# An antibody against a cold shock domain, mutation by mutation

A tryptophan sits on a strand of our target, a cold shock domain-containing protein from the Terrabacteria group, with a leucine, phenylalanines and several charged residues nearby. What should an antibody Fv offer such a surface?

Target sequence: MAAAIDDGKITKIKGSDRQTGTVLWYSSARGFGFITSQSGPDVFVHRRAIVDGSILQEGQIVDYVEVAGQKGPQADEVRVRTP

Starting antibody: VH: QVQLVESGAEVKKPGSSVKVSCKASGGTFSKLNISWVRQAPGQGPEWMGGIFRIVGTTKYAPKFQGRVTITADDFAGTVYMELSSLRSEDTAMYYCAKLNRSSDGPFFDVWGKGTTVTVSS VL: QSVLTQPPSVSAAPGQKVTISCSGSSSDFDLLFVSWYQQLPGTAPKLLIYDDNKRPSGIPDRFSGSKSGTSATLGITGLQTGDEADYYCGTLDPSRMFLWVFGGGTKLTVL

Predicted complex (target, then binder):
């Protein structure tokens, strides 16, 4: 059972370095989406992880902290970078 | 208002490559997310990959990774799909389709008419 | 990779109602976005339903969609002979949320 959608369990990845990625797509109605990066698998983002009040849109550049979720990597502390 | 037209039908031999074009009109080409979807006779559609123009990335289905290349030419307003090392099971109708990036989730809202690629000895 | 299962065929008389099911293999199916496509004989697929239950402009309200648990349903009421077509569901694979998966299709016959 492989799923990328978060079930609410989050384990922070050591180092806490912020990463940069691009919003692949986001559904405001469902409250989740995915961020693509050049360094690994696409990263799940839930509305609750977006800390700057943004509604994410395809193509926006964001920075975030990658954390380990039970169903794969997730973004936390997500902020839109540009402008 | 967006329209997609694939290039004409092709007959190819096993082991060769095919490059199909998809000319887009209407809309802003640099923002169109275009996928290639094929359909073998009597089968359902099979997503091959797509170019995500707004994000600036290309994604491929694992089955086709290494055999398919999708590119865009902004001057020509055209997306291309090249499939290499052709086999008889690659015989299918090939469609380009526009992926809508809605907050209501993704879906294919515009499809080309399709073009046949036949692979035979 | 996920599998979307549809019955191979359904039939009903003109004016009747038919439903077409689409069953997902993943427990995450309820969170996904299901879209439905009509393919008339000799033509390309055409979008009927997106986001589980929404109709694009130009699709009559006798076409409807719903989703519950691991199953999605396309409903067609007031059947017309022009509704004879293949119908496909599509969604994203939850293990790779750029990867599209389509059902094998349901052939609708109007008798």
């Amino acid at each position: 059972m492989a799923a990328a959608i978060d079930d609410g369990k989050i384990t922070k990845i050591k180092g806490s370095d912020r990463q940069t990625g691009t919003v692949l797509w986001y559904s405001s109605a469902r409250g989740f989406g995915f961020i693509t990066s050049q360094s690994g698998p696409d990263v799940f983002v839930h509305r609750r992880a977006i800390v700057d009040g943004s509604i994410l849109q395809e193509g926006q550049i964001v920075d975030y902290v990658e954390v380990a979720g039970q169903k794969g990597p997730q973004a936390d502390e997500v902020r839109v970078r540009t402008p | 208002q967006v329209q997609l037209v694939e290039s004409g039908a092709e007959v190819k031999k096993p082991g060769s490559s095919v490059k199909v074009s998809c000319k887009a009109s209407g809309g802003t080409f640099s923002k169109l997310n275009i996928s290639w979807v094929r359909q073998a006779p009597g089968q359902g559609p099979e997503w091959m990959g797509g170019i995500f123009r707004i994000v600036g990335t290309t994604k491929y289905a694992p089955k086709f990774q290494g055999r398919v290349t999708i590119t865009a030419d902004d001057f020509a307003g055209t997306v291309y799909m090249e499939l290499s090392s052709l086999r008889s099971e690659d015989t299918a109708m090939y469609y380009c389709a526009k992926l809508n990036r809605s907050s209501d989730g993704p879906f294919f809202d515009v499809w080309g008419k399709g073009t046949t690629v036949t692979v035979s000895s | 990779q996920s599998v979307l299962t549809q019955p191979p065929s359904v039939s009903a008389a003109p004016g009747q109602k038919v439903t077409i099911s689409c069953s997902g293999s993943s427990s995450d199916f309820d969170l996904l976005f299901v879209s439905w496509y009509q393919q008339l004989p000799g033509t390309a697929p055409k979008l009927l339903i997106y986001d589980d239950n929404k109709r694009p402009s130009g699709i009559p309200d006798r076409f409807s969609g719903s989703k519950s648990g691991t199953s999605a349903t396309l409903g067609i009421t007031g059947l017309q002979t022009g509704d004879e077509a293949d119908y496909y569901c599509g969604t994203l694979d939850p293990s790779r949320m750029f990867l599209w998966v389509f059902g094998g299709g349901t052939k609708l016959t109007v008798l």

All the structures and binding effects we discuss come from prediction, and none from the laboratory. Numbering is sequential along each chain. Antibody residues carry the prefix VH or VL, and unprefixed residues are the target's. Each candidate is compared with the parent sequence, the best design so far.

## VH S102E/G105S

Neither CDR-H3 residue holds a steady target contact. Does predicted binding go up, go down or stay flat? Flat, so we keep the parent sequence. VH E102 finds no partner and VH S105 only grazes W25. Contacts gained nearby, including VH P106 against W25, bring no clear benefit.

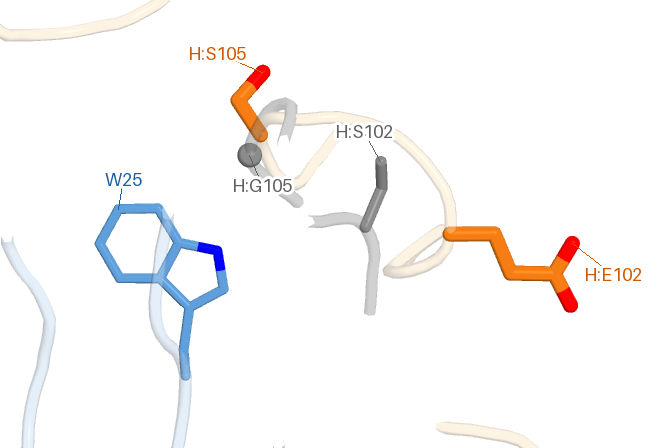
VH S102E/G105S near target W25, with old side chains gray, new ones orange and target residues blue. Throughout, dashed lines are the polar contacts of just the one model drawn; a bond that most other predictions lack is treated as absent in the text.

## VH I54K/V55T

In CDR-H2, VH I54 rests against E58, and VH V55 against T22, L24 and E58. After these mutations, how well does the antibody bind? Probably far less well. The model cannot place it reliably, so there are no new contacts to read. A polar hydroxyl may be unwelcome where valine meets L24, though lysine arrives at the same time.

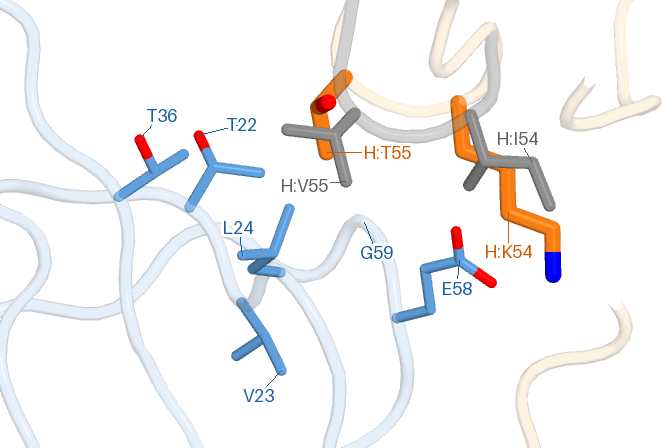
VH I54K/V55T laid onto the parent's pose, with target T22, L24 and E58.

## VH I54V/S103T

VH I54 leans on E58, while VH S103 brushes Y26, S27 and S28. Would these mutations hurt binding? No, likely no real effect. Valine still reaches E58 and threonine skims S28, so these conservative changes seem to preserve what matters.

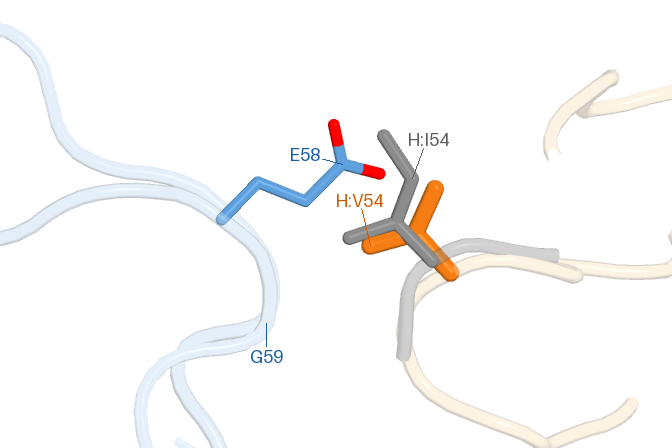
VH I54V beside target E58 and G59.

## VH N33Y/R101Y

Both residues engage E58, VH N33 by a hydrogen bond and VH R101 by packing and a salt bridge. What do tyrosines do to binding? They leave it about unchanged in the prediction. The pose shifts: VH Y101 lies against L24 and W25, VH Y33 has only glancing contacts, and CDR-L1 loses its bonds to R30 and K71. New packing may offset the lost polar contacts.

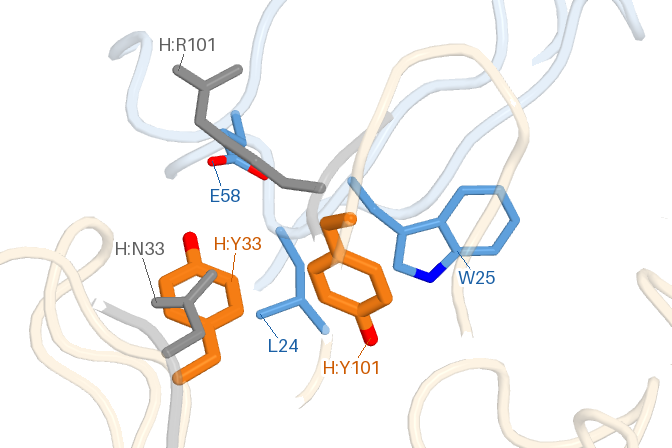
VH N33Y/R101Y with target L24, W25 and E58.

## VH V55G and VL S95L

VH V55 covers T22, L24 and E58, whereas VL S95 has no steady partner. What is the verdict? Predicted to be detrimental. Glycine hardly reaches the target, and VL L95 adds no contact. The pose moves, costing the hydrogen bonds to E58 and T36 and the packing of VH F52 on L24. Valine's bulk probably helps seat this loop.

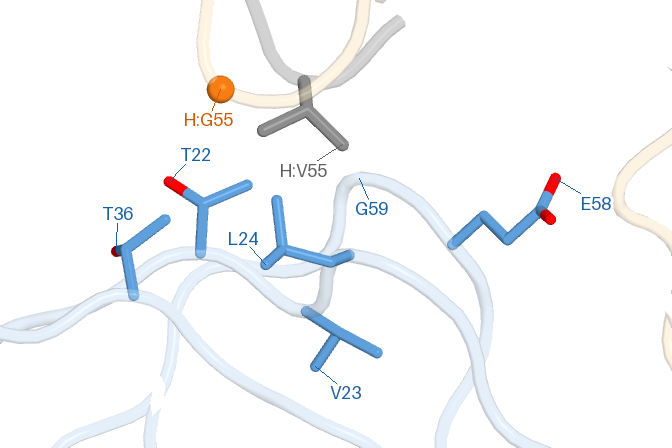
VH V55G with target T22, L24, T36 and E58.

## VH S103D and VL M97Q

VH S103 lightly touches Y26 through S28. VL M97 packs against W25 and F34, with a backbone hydrogen bond to W25. Is this candidate a stronger binder? No, it is predicted to bind about as well. VH D103 hydrogen-bonds to S27 and S28, while VL Q97 leaves the aromatics for P41 and the D42 backbone. Gain and loss may cancel.

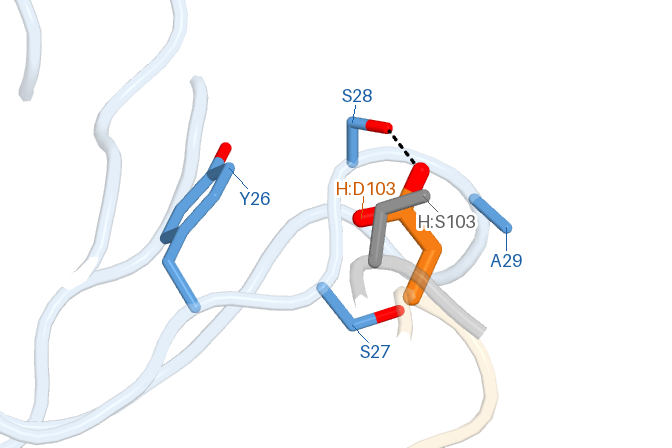
VH S103D beside target Y26 through A29.

## VH F52I/S103T

VH F52 sits against L24, and VH S103 grazes Y26 through S28. Up, down or flat? Down, the model says. Both replacements keep those contacts, but VH K59 loses its hydrogen bond to T36. Since VH S103T was tolerated in an earlier pair, suspicion falls on isoleucine, whose branched shape may fit less well than a flat ring.

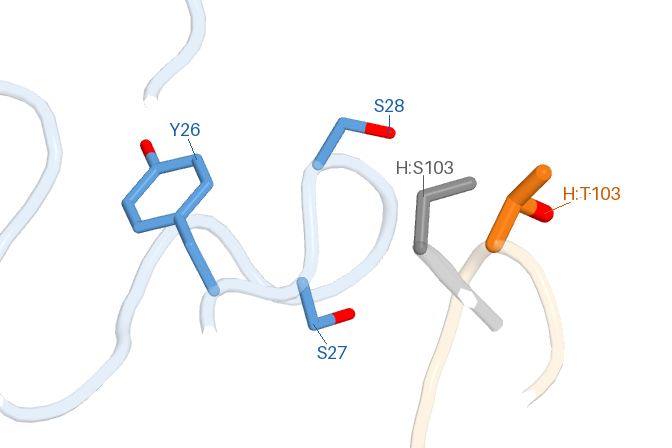
VH S103T beside target Y26, S27 and S28.

## VH N33Y and VL F98L

VH N33 hydrogen-bonds to E58, and VL F98 just reaches L24 and D42. How well does the antibody bind afterward? Probably less well than before. Yet VH Y33 keeps the bond to E58 and VL L98 packs against L24, so the contacts do not explain the decline.

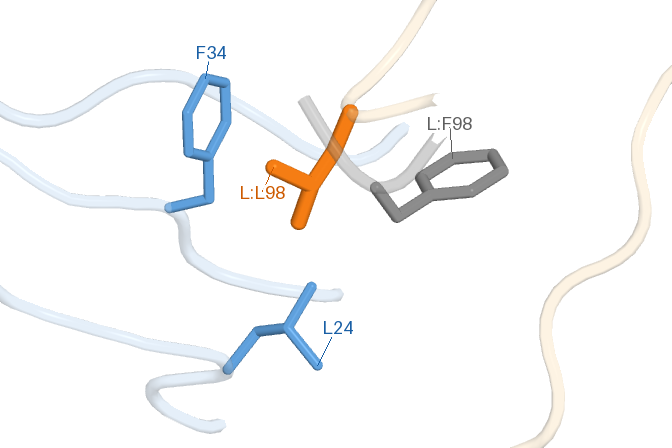
VL F98L with target L24 and F34, the old binder laid onto the new pose.

## VL S27Y/D51A

VL S27 has no lasting contact, and VL D51 is at the fringe of R30. Would this pair hurt binding? No, little change is expected. VL Y27 settles against K71, VL A51 stays at the edge of R30, and VH P106 meets W25. These peripheral VL positions seem to matter little.

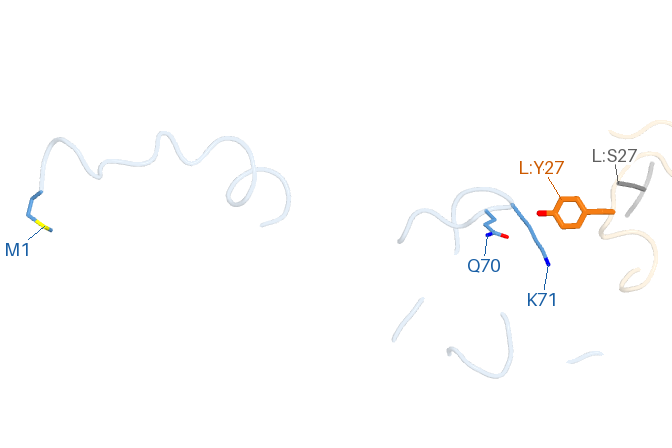
VL S27Y with target M1, Q70 and K71.

## VH I54K and VL P94L

VH I54 packs against E58, while VL P94 in CDR-L3 holds nothing steadily. What does this pair do to binding? It enhances predicted binding, and the candidate becomes the parent sequence.

VL L94 now lies against W25 and F32, and VH K59 gains L24, although VL D28 and VL L31 lose their bonds to K71 and R30. VH K54 packs on E58 without a salt bridge. Covering aromatic rings with leucine is a plausible cause, though not an isolated one. Lysine's acceptance here also points toward VH V55T as the earlier problem.

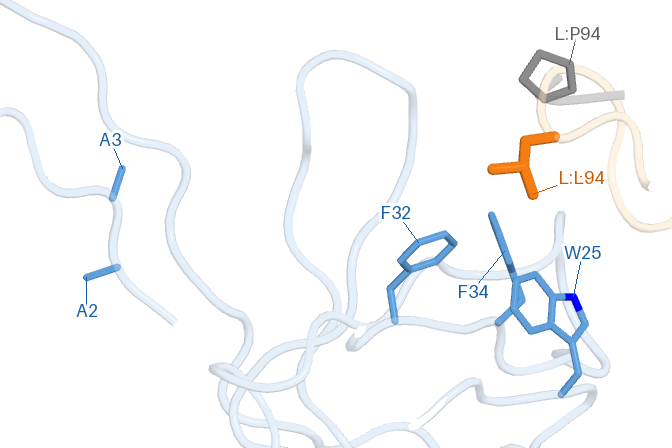
VL P94L with target W25, F32 and F34.

## VH P106L and VL M97G

In the new parent sequence, VH P106 has no steady contact and VL M97 merely brushes D42. The verdict? Beneficial in the prediction, and both mutations carry forward.

VH L106 packs against W25, and VH S103 gains a backbone-to-backbone hydrogen bond with A29. VL G97 has no steady partner, and VL L94 lets go of F32. More nonpolar cover for the tryptophan probably helps, and dropping an underused methionine may give the loops room.

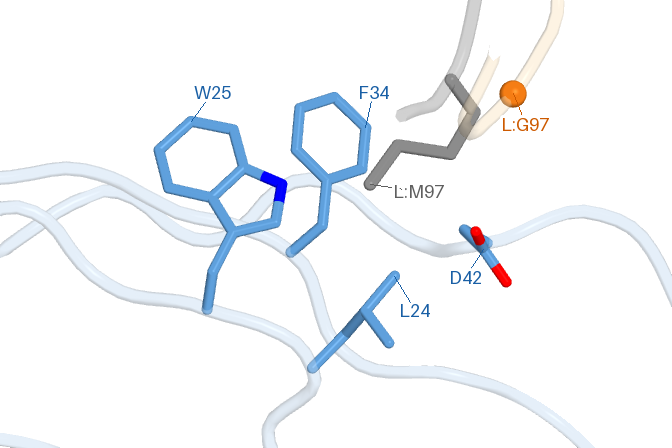
VL M97G with target L24, W25, F34 and D42.

## VH V55R and VL F33G

VH V55 contacts T22, L24 and E58, and VL F33 contacts W25, S27 and R30. Is this candidate a stronger binder? No, it is predicted to be far weaker, and no trustworthy pose emerges. A long charged side chain may not fit valine's place, and glycine strips away a well-used ring. Either could be responsible.

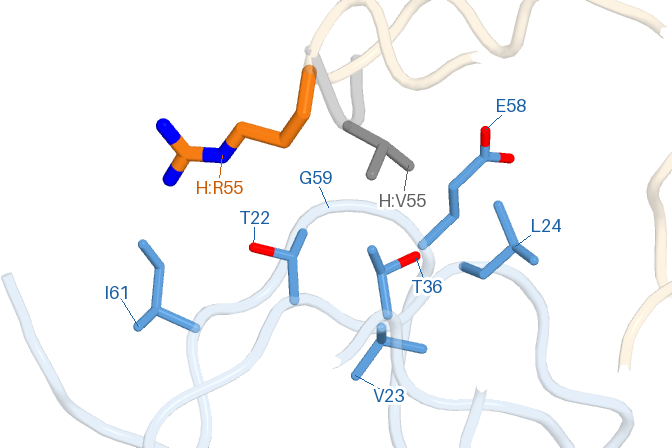
VH V55R with target T22, L24, E58 and their neighbors.

## VL F33Y/G97A

VL F33 lies against W25, S27 and R30, while VL G97 makes no steady contact. Which way does predicted binding move? Up, and this becomes the parent sequence.

VL Y33 both packs against R30 and hydrogen-bonds to it. VL A97 fits against F34 and D42, with a backbone hydrogen bond to W25. VL L31 regains R30 and joins VL L94 on F32, replacing VL L32 there. The salt bridges from VH D104 and VL D52 to R30 disappear, suggesting that close fit can outweigh charge pairing here.

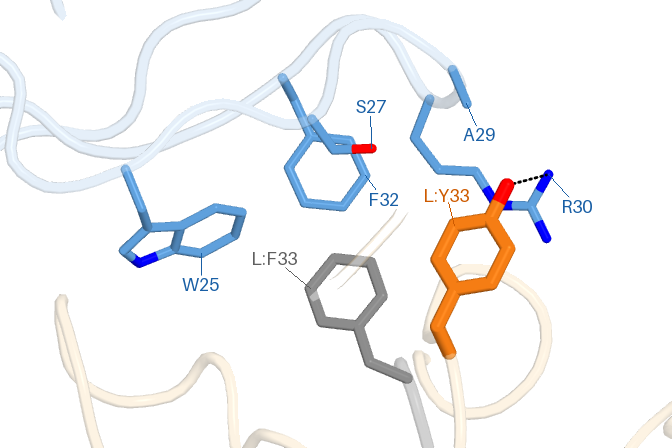
VL F33Y with target W25, S27, R30 and F32.

## VH N33R and VL L92M

VH N33 hydrogen-bonds to E58, and VL L92 rests on W25. How well does the antibody bind after these mutations? Probably far less well. VH R33 forms a salt bridge with E58 and VL M92 still meets W25, but VH S103 loses its backbone bonds to S28 and A29. The longer side chains may displace CDR-H3.

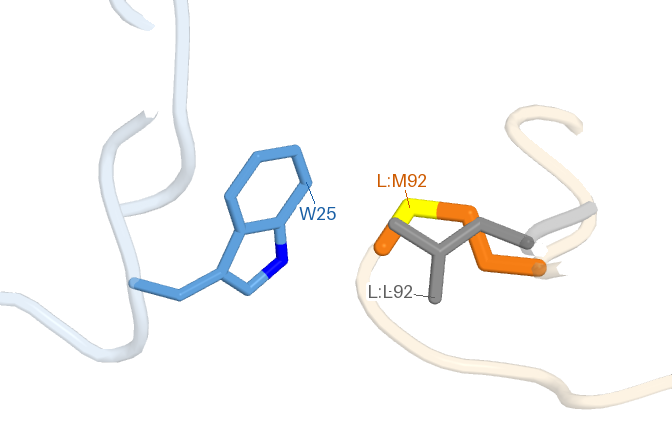
VL L92M beside target W25.

## VH R101K and VL F98N

By now VH R101 only grazes E58, and VL F98 only grazes L24 and W25. Would replacing them hurt? Yes, it is predicted to hurt badly. VH K101 skims W25 and Y26, while VL N98 packs on L24 and hydrogen-bonds to D42. Despite other gains at F34 and R30, VL L94 loses W25, VH K59 loses L24 and VH S103 loses A29. The original residues may support the loops around them.

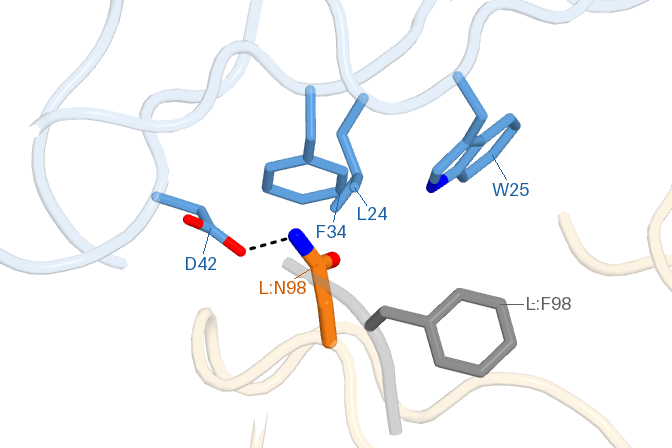
VL F98N with target L24, W25, F34 and D42.

## VH S103E and VL L92D

VH S103 makes backbone hydrogen bonds with S28 and A29, and VL L92 packs against W25. What happens to binding? It is severely impaired in the prediction. VH E103 has a backbone bond to S27 instead, and VL D92 scarcely reaches W25. A carboxylate is probably poor cover for an aromatic ring, and the altered backbone pairing may add to the cost.

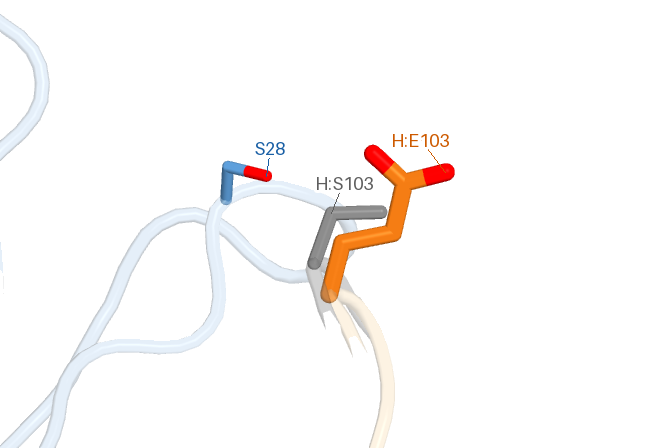
VH S103E beside target S28.

## VL L32I/L94F

VL L32 brushes R30, and VL L94 sits against W25 and F32. The verdict? Predicted to be detrimental. Both replacements keep the same partners, so the contacts leave the result unexplained. A rigid ring might fit less comfortably than leucine.

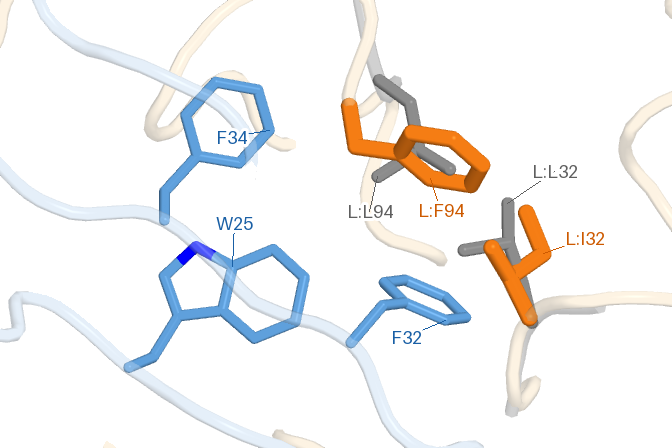
VL L32I/L94F with target W25, F32 and F34.

## VL A97P/F98W

VL A97 packs against F34 and D42 and has a backbone bond to W25, while VL F98 lightly touches L24 and W25. Is this candidate a stronger binder? No, the prediction is far weaker. VL P97 keeps the bond and packs on W25 and F34, and VL W98 meets L24. VL D52 regains R30, but VH K59 loses L24 and VH S103 loses A29. A stiffer, bulkier CDR-L3 may crowd its neighbors.

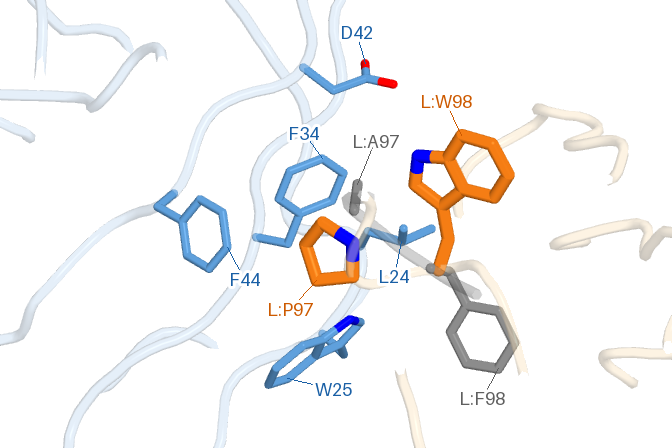
VL A97P/F98W with target L24, W25, F34, D42 and F44.

## What does this target want?

The best design carries VH I54K/P106L and VL F33Y/P94L/M97A. It is predicted to bind far better than the start, with a confidently modelled interface.

Final antibody: VH: QVQLVESGAEVKKPGSSVKVSCKASGGTFSKLNISWVRQAPGQGPEWMGGIFRKVGTTKYAPKFQGRVTITADDFAGTVYMELSSLRSEDTAMYYCAKLNRSSDGLFFDVWGKGTTVTVSS VL: QSVLTQPPSVSAAPGQKVTISCSGSSSDFDLLYVSWYQQLPGTAPKLLIYDDNKRPSGIPDRFSGSKSGTSATLGITGLQTGDEADYYCGTLDLSRAFLWVFGGGTKLTVL

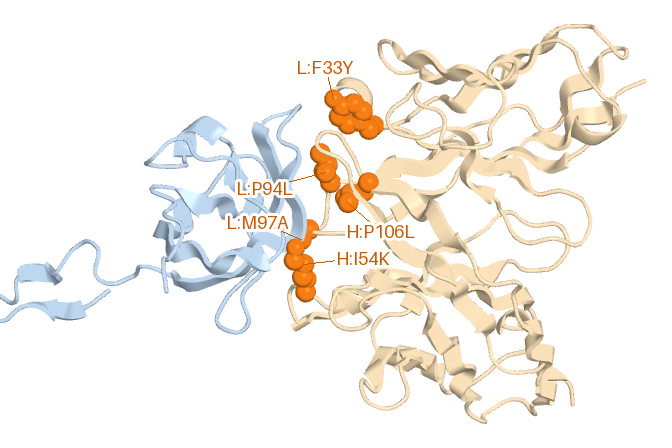
The final complex, with the target pale blue, the antibody pale orange and side chains that differ from the start as orange spheres.

The predictions favor leucines around W25, at VH 106, VL 92 and VL 94, with VL L94 and VL L31 also covering F32. They favor a small alanine at VL 97 against F34 and D42, and nonpolar packing on L24 from VH F52 and VH V55.

Around that center, the favored contacts are polar. VH N33 bonds to E58, VH K59 to T36 and D42, VL Y33 to R30 and VL D28 to K71. VH S103 and VH D104 hold S27 through A29 with backbone hydrogen bonds.

Mutations came in pairs, so individual blame remains an inference. Still, the predictions argue against replacing VH V55, VL L92 or VL F98, stripping the ring from VL 33, or gaining a salt bridge at the expense of the CDR-H3 backbone bonds.